# Designing an antibody against interleukin-6 receptor subunit beta-like protein

Target sequence: MLKLQFWLVQALVIFLTAESLGELLEPCGYISPESPVVQRGSNFTAVCVLKEKCMDYFHVNASYIVWKTNHFAVPKEQYAIVNRTASSVTFTNVGSLNVQLTCNILTYGQIEQNVYGINILSG

Starting antibody Fv: VH: EVKLVESGGGLVQPGGSLRLACATSGFTFSDYNMSWVRQPPGKALEWLGFILRELYHGTTEYSASVKGRFTISRDNSQSSLYLQMNTLRAEDSATYYCARAAKDILGLLEYWGQGTLVTVSA VL: DIVMTQSPSSLAVSAGEKVTMNCKSSQSLLDEDSGLNSLAWYQQKPGQSPKLLIYWASTRYSGVPDRFTGSGSGTDFALTISSVQAEDLAVYYCKQYMKQLTFGGGTKLEIK

This is the structural model for those sequences.
Amino acid sequence: MLKLQFWLVQALVIFLTAESLGELLEPCGYISPESPVVQRGSNFTAVCVLKEKCMDYFHVNASYIVWKTNHFAVPKEQYAIVNRTASSVTFTNVGSLNVQLTCNILTYGQIEQNVYGINILSG
Amino acid sequence: EVKLVESGGGLVQPGGSLRLACATSGFTFSDYNMSWVRQPPGKALEWLGFILRELYHGTTEYSASVKGRFTISRDNSQSSLYLQMNTLRAEDSATYYCARAAKDILGLLEYWGQGTLVTVSA
Amino acid sequence: DIVMTQSPSSLAVSAGEKVTMNCKSSQSLLDEDSGLNSLAWYQQKPGQSPKLLIYWASTRYSGVPDRFTGSGSGTDFALTISSVQAEDLAVYYCKQYMKQLTFGGGTKLEIK
């Protein structure tokens, strides 16, 4: 079981950490930071990191990642491949932002897989 | 009507280079992943590589047999796919097909062109 | 790479007969989460490009006649043609798409 224990947790991670079936695969990766608090007017960067087992299983790498806010793809100009295992996404001059940010991967034999999700709060 | 038309095949000497094109129409090209597949005369099909759609920044992947020698590119404004083949060898002689993957299944090659023949001989 | 082995390499039958051809993969093509097998069948008639017949091992692509049936799971798959027609003269290829794509060697079907 993945445990991400914080006093104020507002992320999709909660339902991922509830996986209790012994045969279920662990999440394909994670997003850092997991519980971001972003000052208005600042820039915000998140990084999605894929696990080696997941990349081997699907035969994919960070070049197969798409970032989404509230199920809509982030413009490709806002994110970059950091290395084989990681992609970053940057939001500039953040206003009021209360969105679900997800990291998703394209796979060969299945539709896009959700890797991880977080909620972003600004204020 | 989805249409894929390969061109640029021909006779080339070993060590030479050749650039194939695949002109497409009847669909929004930038929304689809594309693959190249070849077939030597009388032999089985061999997947060569793909290029992902615009959403994935045109990421490419290649089979081991051609990696480092072949380059896949696309021009979304021209709805065209390309295969640059360098350092050609006799075993590269084949009919070359472009193929459009199913929109949500990268590995499922749904539509194919008619093919263009490449012959590598001295 | 996942190796795809097809058998037989060729066969000849009379029109109206039932045929079954086999495809074996070196690794399981079953995705445990979805229950789907990443296996497709293609038909290539003489002088033509391949056409998709079956995907996910048993799903007929649009426009494919009911006489074509895909079956199997894991590592063992089959394509069955229940009543072969003259126009079914072709080479049939299986292809896995669990990982980087690989095709089988093909089964050539001839009509006596």
């Amino acid at each position: 079981m993945l445990k991400l224990q914080f006093w104020l947790v507002q992320a999709l991670v909660i339902f991922l950490t509830a996986e209790s079936l012994g045969e279920l695969l662990e999440p394909c990766g994670y997003i850092s930071p997991e519980s971001p608090v972003v000052q208005r007017g600042s820039n915000f960067t998140a990084v999605c990191v894929l696990k080696e087992k997941c990349m081997d299983y699907f035969h994919v790498n960070a070049s197969y990642i798409v970032w989404k806010t509230n199920h809509f793809a982030v413009p490709k100009e806002q994110y970059a491949i950091v290395n084989r295992t990681a992609s970053s996404v940057t939001f500039t001059n953040v206003g009021s932002l209360n969105v679900q940010l997800t990291c998703n991967i394209l796979t060969y034999g299945q539709i896009e897989q959700n890797v991880y999700g977080i909620n972003i709060l600004s204020g | 009507e989805v249409k894929l038309v390969e061109s640029g095949g021909g006779l080339v000497q070993p060590g030479g280079s050749l650039r194939l094109a695949c002109a497409t129409s009847g669909f929004t090209f930038s929304d689809y992943n594309m693959s190249w597949v070849r077939q030597p005369p009388g032999k089985a099909l061999e997947w060569l590589g793909f290029i992902l759609r615009e959403l994935y920044h045109g990421t490419t992947e290649y089979s081991a047999s051609v990696k480092g020698r072949f380059t896949i590119s696309r021009d979304n404004s021209q709805s065209s796919l390309y295969l640059q083949m360098n350092t050609l060898r006799a075993e590269d002689s084949a009919t070359y097909y472009c193929a459009r993957a199913a929109k949500d299944i990268l590995g499922l090659l749904e539509y194919w062109g008619q093919g263009t023949l490449v012959t590598v001989s001295a | 790479d996942i190796v795809m082995t097809q058998s037989p390499s060729s066969l000849a039958v009379s029109a109206g007969e039932k045929v079954t051809m086999n495809c074996k993969s070196s690794q399981s093509l079953l995705d445990e989460d979805s229950g789907l097998n990443s296996l497709a069948w293609y038909q290539q008639k003489p002088g033509q490009s391949p056409k998709l017949l079956i995907y996910w091992a048993s799903t007929r692509y649009s426009g494919v006649p009911d006489r074509f049936t895909g079956s199997g799971s894991g590592t063992d798959f089959a394509l069955t043609i229940s009543s072969v027609q003259a126009e079914d003269l072709a080479v049939y290829y299986c292809k896995q798409y669990m990982k980087q794509l690989t095709f089988g060697g093909g089964t050539k079907l001839e009509i006596k």

The site on interleukin-6 receptor subunit beta-like protein combines loops, strands and helices. Heavy-chain CDR-H2 covers target Tyr64, Val66, Lys76 and Tyr79. CDR-H3 and CDR-L3 meet the target loop running from Leu106 to Glu112, while CDR-L1 reaches target Tyr57 and Gln110. Numbering is sequential along each chain.

Every complex here is modeled, and every binding outcome is a prediction rather than a measurement. Each design is compared with its parent, the best design so far.

## The light chain around target Gly109 and Tyr57

Design 1. Is there any binding penalty from light-chain Tyr97→Thr?

Prediction: None; the model gives a bonus. This CDR-L3 position keeps its backbone hydrogen bond to target Gly109 but stops packing against it. Elsewhere, light-chain Ser34 gains a hydrogen bond to target Gln110, light-chain Trp56 meets target Ile111, and heavy-chain Leu106 pairs backbones with target Thr107, although heavy-chain Tyr56 loses its bond to target Glu112. Removing the bulky ring may let the target loop settle between the chains. The swap is kept.

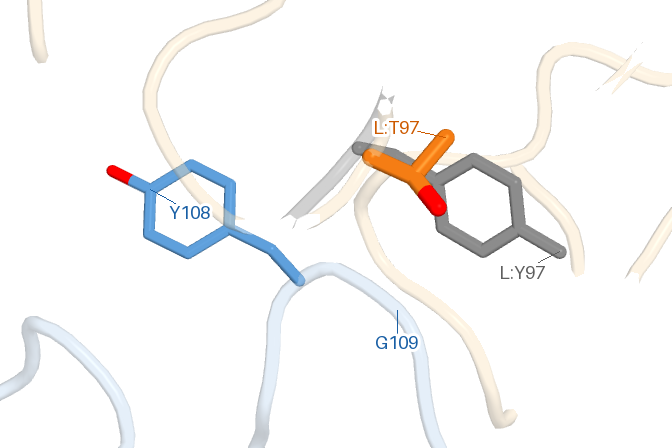
Light-chain Tyr97→Thr near target Tyr108 and Gly109, with the old binder overlaid on the new pose, the old side chain gray, the new orange and the target blue. The close-ups each come from a single predicted structure, whose polar contacts are dashed; the text counts only contacts that most of the models share.

Design 2. Identify the impact of light-chain Glu32→Arg, Asp33→Asn and Met98→Arg on binding strength.

Prediction: Computed strength increases. All three old residues only grazed the target. Now the backbone of light-chain Arg32 hydrogen-bonds to target Tyr57, while light-chain Arg98 lies against that tyrosine and bonds to its backbone. Light-chain Asn33 makes only glancing contact. A more positive surface plausibly suits nearby target Glu23, but no single swap can take the credit. All three are kept.

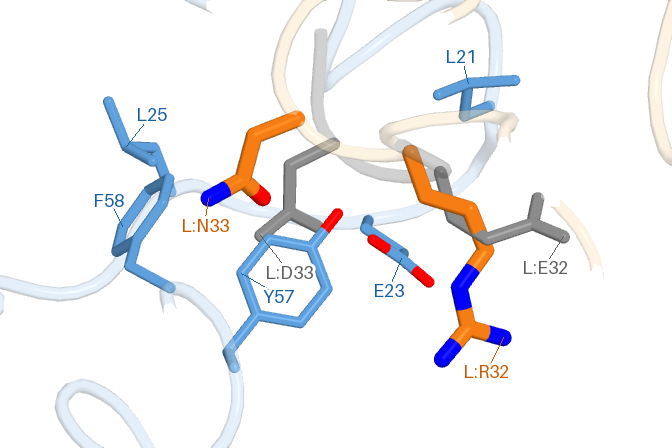
Light-chain Asp33→Asn and Glu32→Arg with target Leu21, Glu23, Leu25, Tyr57 and Phe58.

## Along the target's Tyr108 loop

Design 3. Would one anticipate heavy-chain Asp104→Arg to weaken binding?

Prediction: No; one would anticipate better binding. Both residues merely brush target Gln110, Ile111 and Glu112 from CDR-H3. Removing a negative charge near that glutamate may help, though no firm contact explains the gain. This design becomes the parent.

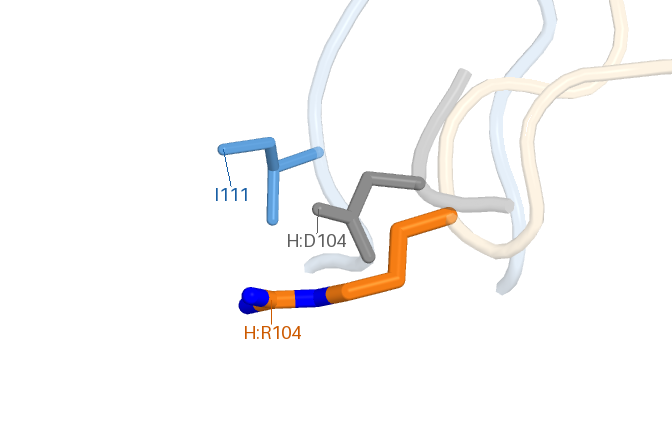
Heavy-chain Asp104→Arg beside target Ile111.

Design 4. Is there any penalty from light-chain Asp31→Asn, Tyr61→Phe and Leu101→Pro?

Prediction: Yes, a penalty is expected. Light-chain residue 31 keeps hold of target Gln110 but loses its hydrogen bond and packing with target Tyr57. Light-chain Pro101 gains contact with target Tyr108, while light-chain residue 61 has no steady partner before or after. Heavy-chain Leu52 and Tyr56 also slip off target Tyr64. This design alone cannot apportion the blame, and the parent stays.

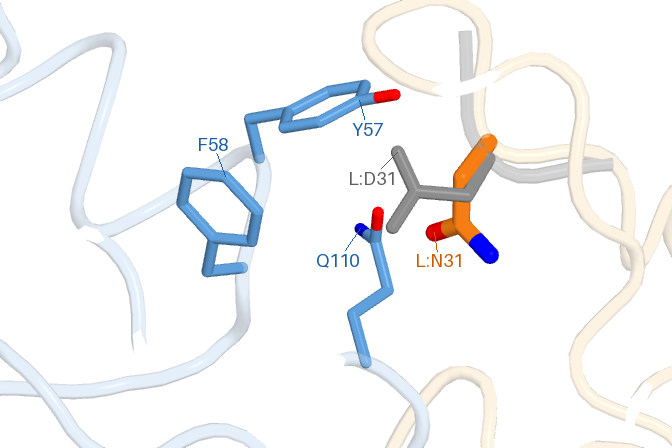
Light-chain Asp31→Asn with target Tyr57, Phe58 and Gln110.

Design 5. Identify the impact of light-chain Gln100→Asp.

Prediction: Modeled binding strength falls sharply. Either residue only skims target Tyr108, so the contacts do not explain the loss. The swap is dropped.

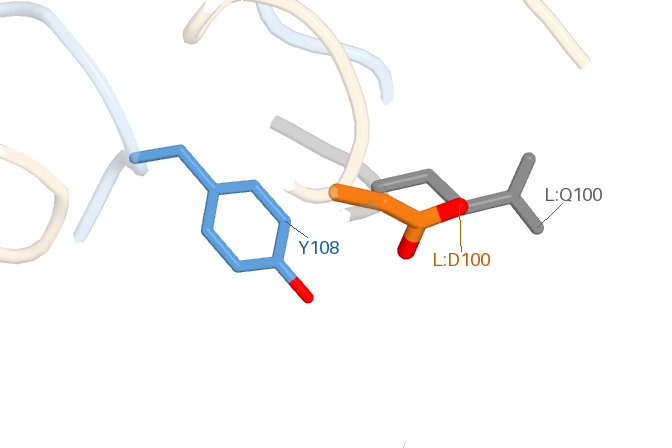
Light-chain Gln100→Asp near target Tyr108.

Design 6. Would one anticipate light-chain Leu101→Pro alone to weaken binding?

Prediction: Yes, weaker binding is anticipated. Proline rests against target Tyr108, which leucine hardly reached, but its constrained backbone may suit CDR-L3 poorly. Leucine stays.

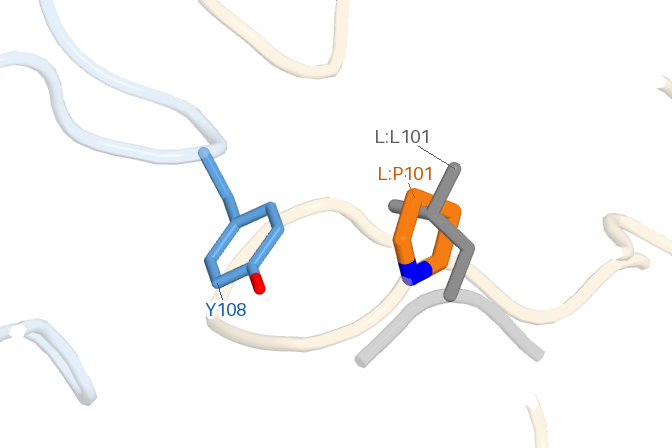
Light-chain Leu101→Pro beside target Tyr108.

Design 7. Is there any penalty from light-chain Asp31→Asn alone?

Prediction: Yes, a large computed penalty. Aspartate hydrogen-bonds to and packs against both target Tyr57 and Gln110, whereas asparagine retains only the Gln110 packing. The two are similar in size, so the carboxylate's strength as a hydrogen-bond acceptor probably matters. The loss exceeds that of design 4, which contains this swap, suggesting that effects do not simply add. Aspartate stays.

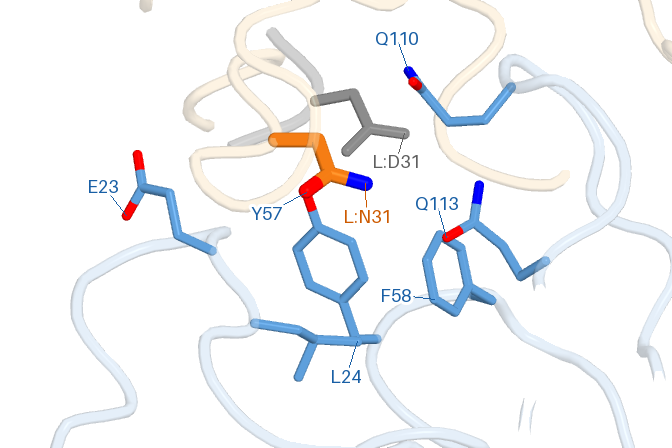
Light-chain Asp31→Asn with target Glu23, Leu24, Tyr57, Phe58 and Gln110.

## The light-chain loops and the target helices

Design 8. Identify the impact of heavy-chain Thr59→Asn with light-chain Arg32→Val and Ser34→Thr.

Prediction: Expected binding strength decreases greatly. In the current parent, light-chain Arg32 touches target Ser20, forms a salt bridge with target Glu23 and bonds to target Tyr57. Valine loses all of this. Light-chain Thr34 preserves the bond to target Gln110 and adds contact with target Leu25, while heavy-chain Asn59 loosens from target Ser63. Losing the arginine is a plausible cause, though not isolated here. None is kept.

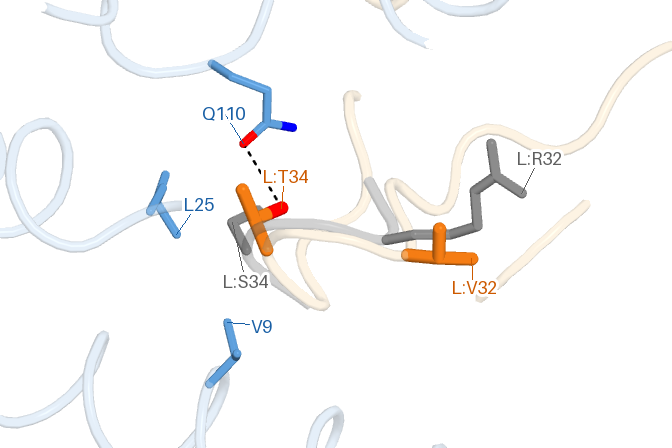
Light-chain Arg32→Val and Ser34→Thr with target Val9, Leu25 and Gln110, the old binder overlaid on the new pose.

Design 9. Would one anticipate light-chain Arg32→Glu, Arg98→Asn and Leu101→Arg to weaken binding?

Prediction: Yes, much weaker binding is anticipated. Both arginines that engage target Tyr57 are replaced, and an acid takes the place of target Glu23's partner. Repulsion is possible, but the modeled pose is too uncertain for new contacts to be read. The parent stands.

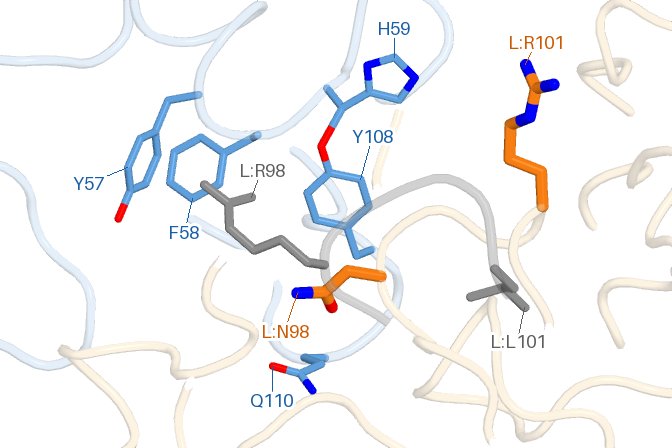
Light-chain Arg98→Asn and Leu101→Arg with target Tyr57, Phe58, His59, Tyr108 and Gln110.

Design 10. Is there any penalty from light-chain Ser38→Met?

Prediction: Yes, the model shows a penalty. Serine scarcely reaches target Gly109. Methionine presses on target Gly109 and Gln110, while light-chain Asp31 loses its packing on the latter. The longer side chain may crowd a useful neighbor, and it is discarded.

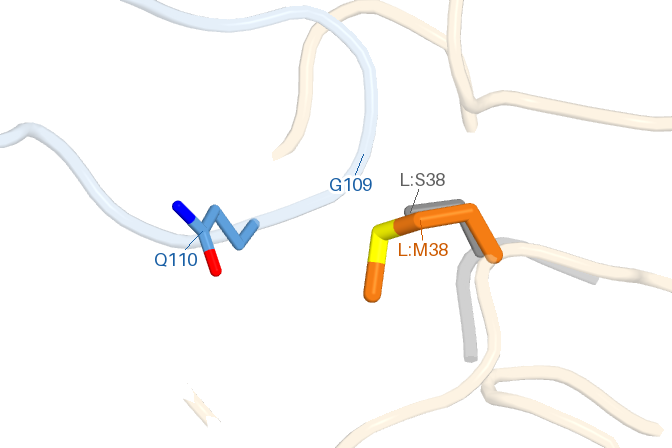
Light-chain Ser38→Met beside target Gly109 and Gln110.

Design 11. Identify the impact of light-chain Arg32→Glu, Thr97→Tyr and Arg98→Met.

Prediction: Computed binding strength drops steeply. Restoring these starting residues recovers packing on target Gly109 but forfeits the salt bridge to target Glu23 and two hydrogen bonds to target Tyr57. This agrees with designs 1 and 2, whose swaps remain.

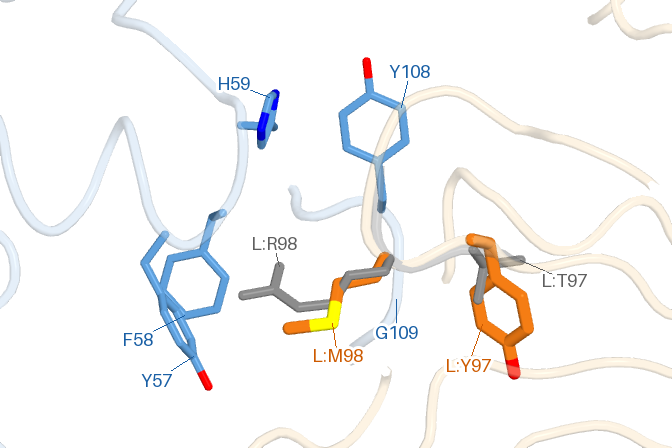
Light-chain Arg98→Met and Thr97→Tyr with target Tyr57, Phe58, His59, Tyr108 and Gly109.

Design 12. Would one anticipate light-chain Arg32→Asn to weaken binding?

Prediction: Yes, weaker binding is anticipated. Contacts with target Ser20, Glu23 and Tyr57 vanish, and light-chain Asn33 leaves target Leu24. This single swap isolates the arginine's value, which likely lies in its reach and positive charge. Arginine stays.

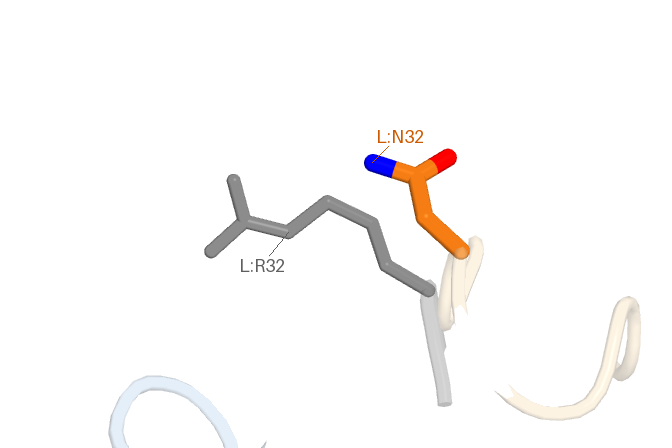
Light-chain Arg32→Asn, the old binder overlaid on the new pose, with no target residue near enough to draw.

## The heavy-chain patch and the light-chain rim

Design 13. Is there any penalty from heavy-chain Leu52→Ile?

Prediction: Yes, a penalty is expected. Leucine spans target Tyr64 and Leu106, but isoleucine reaches only the latter. Heavy-chain His57 also loses its bonds to the backbone of target Lys76 and Tyr79. Branching nearer the main chain may shift CDR-H2, and a new salt bridge from heavy-chain Arg104 to target Glu112 apparently fails to compensate. Leucine stays.

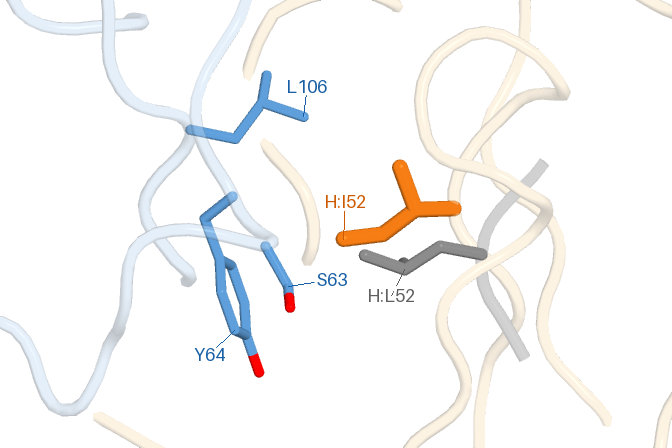
Heavy-chain Leu52→Ile with target Ser63, Tyr64 and Leu106.

Design 14. Identify the impact of heavy-chain Leu106→Ile with light-chain Asp31→Ser and Arg98→Glu.

Prediction: Modeled binding strength decreases greatly. Heavy-chain Ile106 adds packing on target Tyr64 and Thr107. However, light-chain Ser31 keeps only the hydrogen bonds to target Tyr57 and Gln110, and light-chain Glu98 loses the bond to that tyrosine's backbone. Heavy-chain His57 again loses both hydrogen bonds. The charge reversal may contribute, but the swaps cannot be separated. All are dropped.

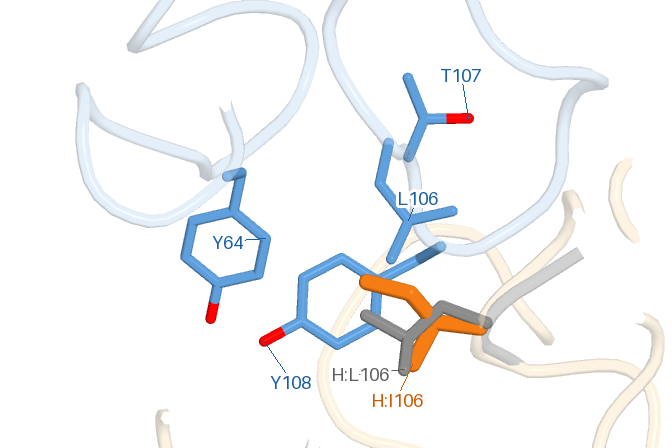
Heavy-chain Leu106→Ile with target Tyr64, Leu106, Thr107 and Tyr108.

Design 15. Would one anticipate heavy-chain Leu55→Val to weaken binding?

Prediction: No, comparable binding is anticipated. Valine retains the contact with target Val66 and the backbone hydrogen bond to target Tyr79. It gives up target Ala73, while heavy-chain Tyr56 gains a bond to target Glu112. A smaller hydrophobic residue seems sufficient, but with no gain, the parent stays.

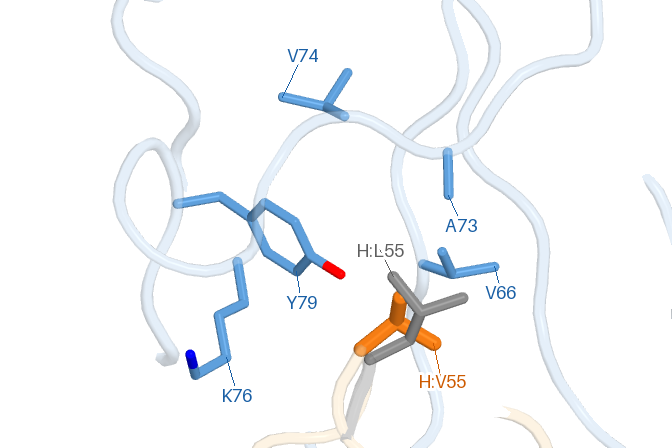
Heavy-chain Leu55→Val with target Val66, Ala73, Val74, Lys76 and Tyr79.

Design 16. Is there any penalty from light-chain Lys99→Gln?

Prediction: None is computed, and no bonus either. Both residues lie against target His59, and glutamine adds a hydrogen bond that may merely replace one to water. Lysine stays.

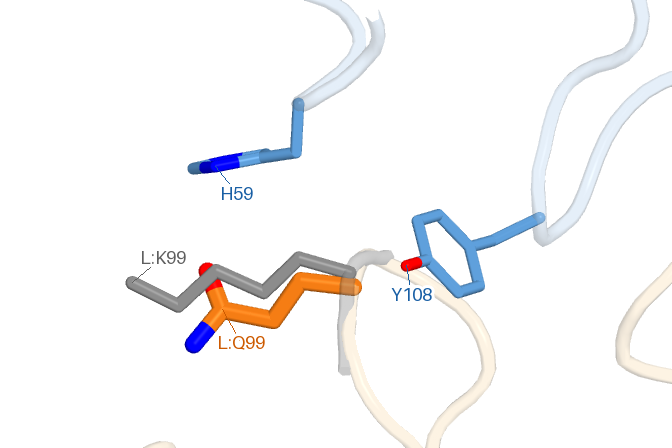
Light-chain Lys99→Gln with target His59 and Tyr108.

Design 17. Identify the impact of heavy-chain Gly107→Phe with light-chain Asp31→Thr and Asn33→Leu.

Prediction: Expected binding strength falls sharply. Heavy-chain Phe107 packs against target Tyr108 but loses glycine's backbone bond to it. Light-chain Thr31 loses the bonds to target Tyr57 and Gln110, while light-chain Leu33 extends from target Leu24 onto Tyr57 and Phe58. Added hydrophobic contact seems a poor trade for these bonds, though no swap is isolated. None is kept.

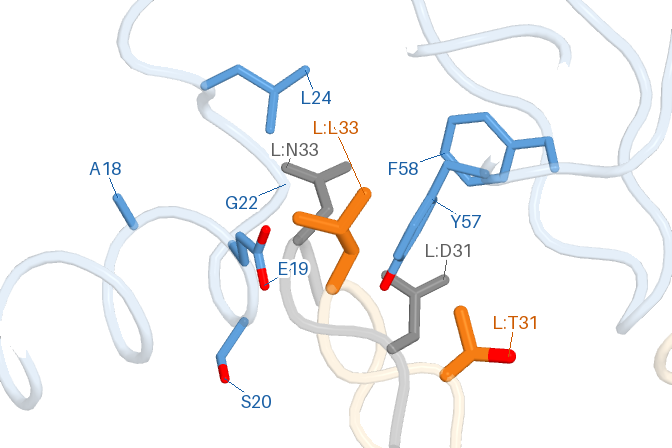
Light-chain Asn33→Leu and Asp31→Thr with target Ser20, Leu24, Tyr57 and Phe58.

## The whole interface

Design 3 is the best overall, predicted to bind far better than the start and modeled with a confident interface. It carries heavy-chain Asp104→Arg and light-chain Glu32→Arg, Asp33→Asn, Tyr97→Thr and Met98→Arg.

Final sequence: VH: EVKLVESGGGLVQPGGSLRLACATSGFTFSDYNMSWVRQPPGKALEWLGFILRELYHGTTEYSASVKGRFTISRDNSQSSLYLQMNTLRAEDSATYYCARAAKRILGLLEYWGQGTLVTVSA VL: DIVMTQSPSSLAVSAGEKVTMNCKSSQSLLDRNSGLNSLAWYQQKPGQSPKLLIYWASTRYSGVPDRFTGSGSGTDFALTISSVQAEDLAVYYCKQTRKQLTFGGGTKLEIK

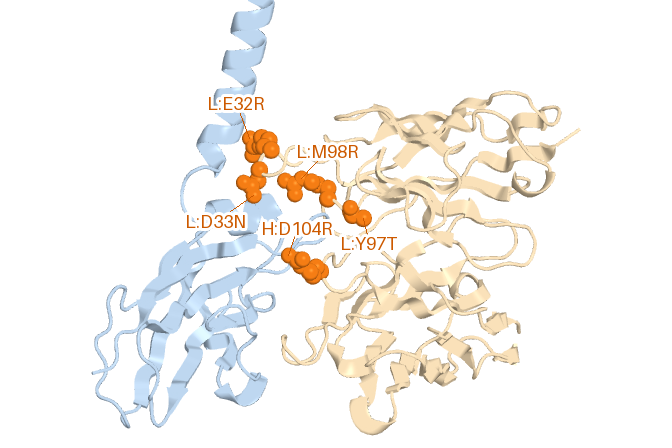
The final complex, with the target pale blue, the binder pale orange and side chains that differ from the start as orange spheres.

In the light chain, the predictions favor specifically placed charges: Asp31 to bridge target Tyr57 and Gln110, and Arg32 to reach target Glu23. Light-chain Arg98 also engages target Tyr57, though it is never tested alone. Beside target Gly109, compact light-chain Thr97 and Ser38 fare better than the bulkier residues tried.

In the heavy chain, the favored design covers target Tyr64, Val66 and Leu106 with its own hydrophobic Phe50, Leu52, Leu55 and Tyr56. Heavy-chain Leu106 and Gly107 pair backbones with the target loop, and arginine is preferred to aspartate at heavy-chain 104. Valine at heavy-chain 55 and glutamine at light-chain 99 are tolerated.

The predictions disfavor replacing light-chain Asp31 or Arg32, and introducing light-chain Asp100, light-chain Pro101 or heavy-chain Ile52. They give little reason to add packing at the expense of existing polar contacts.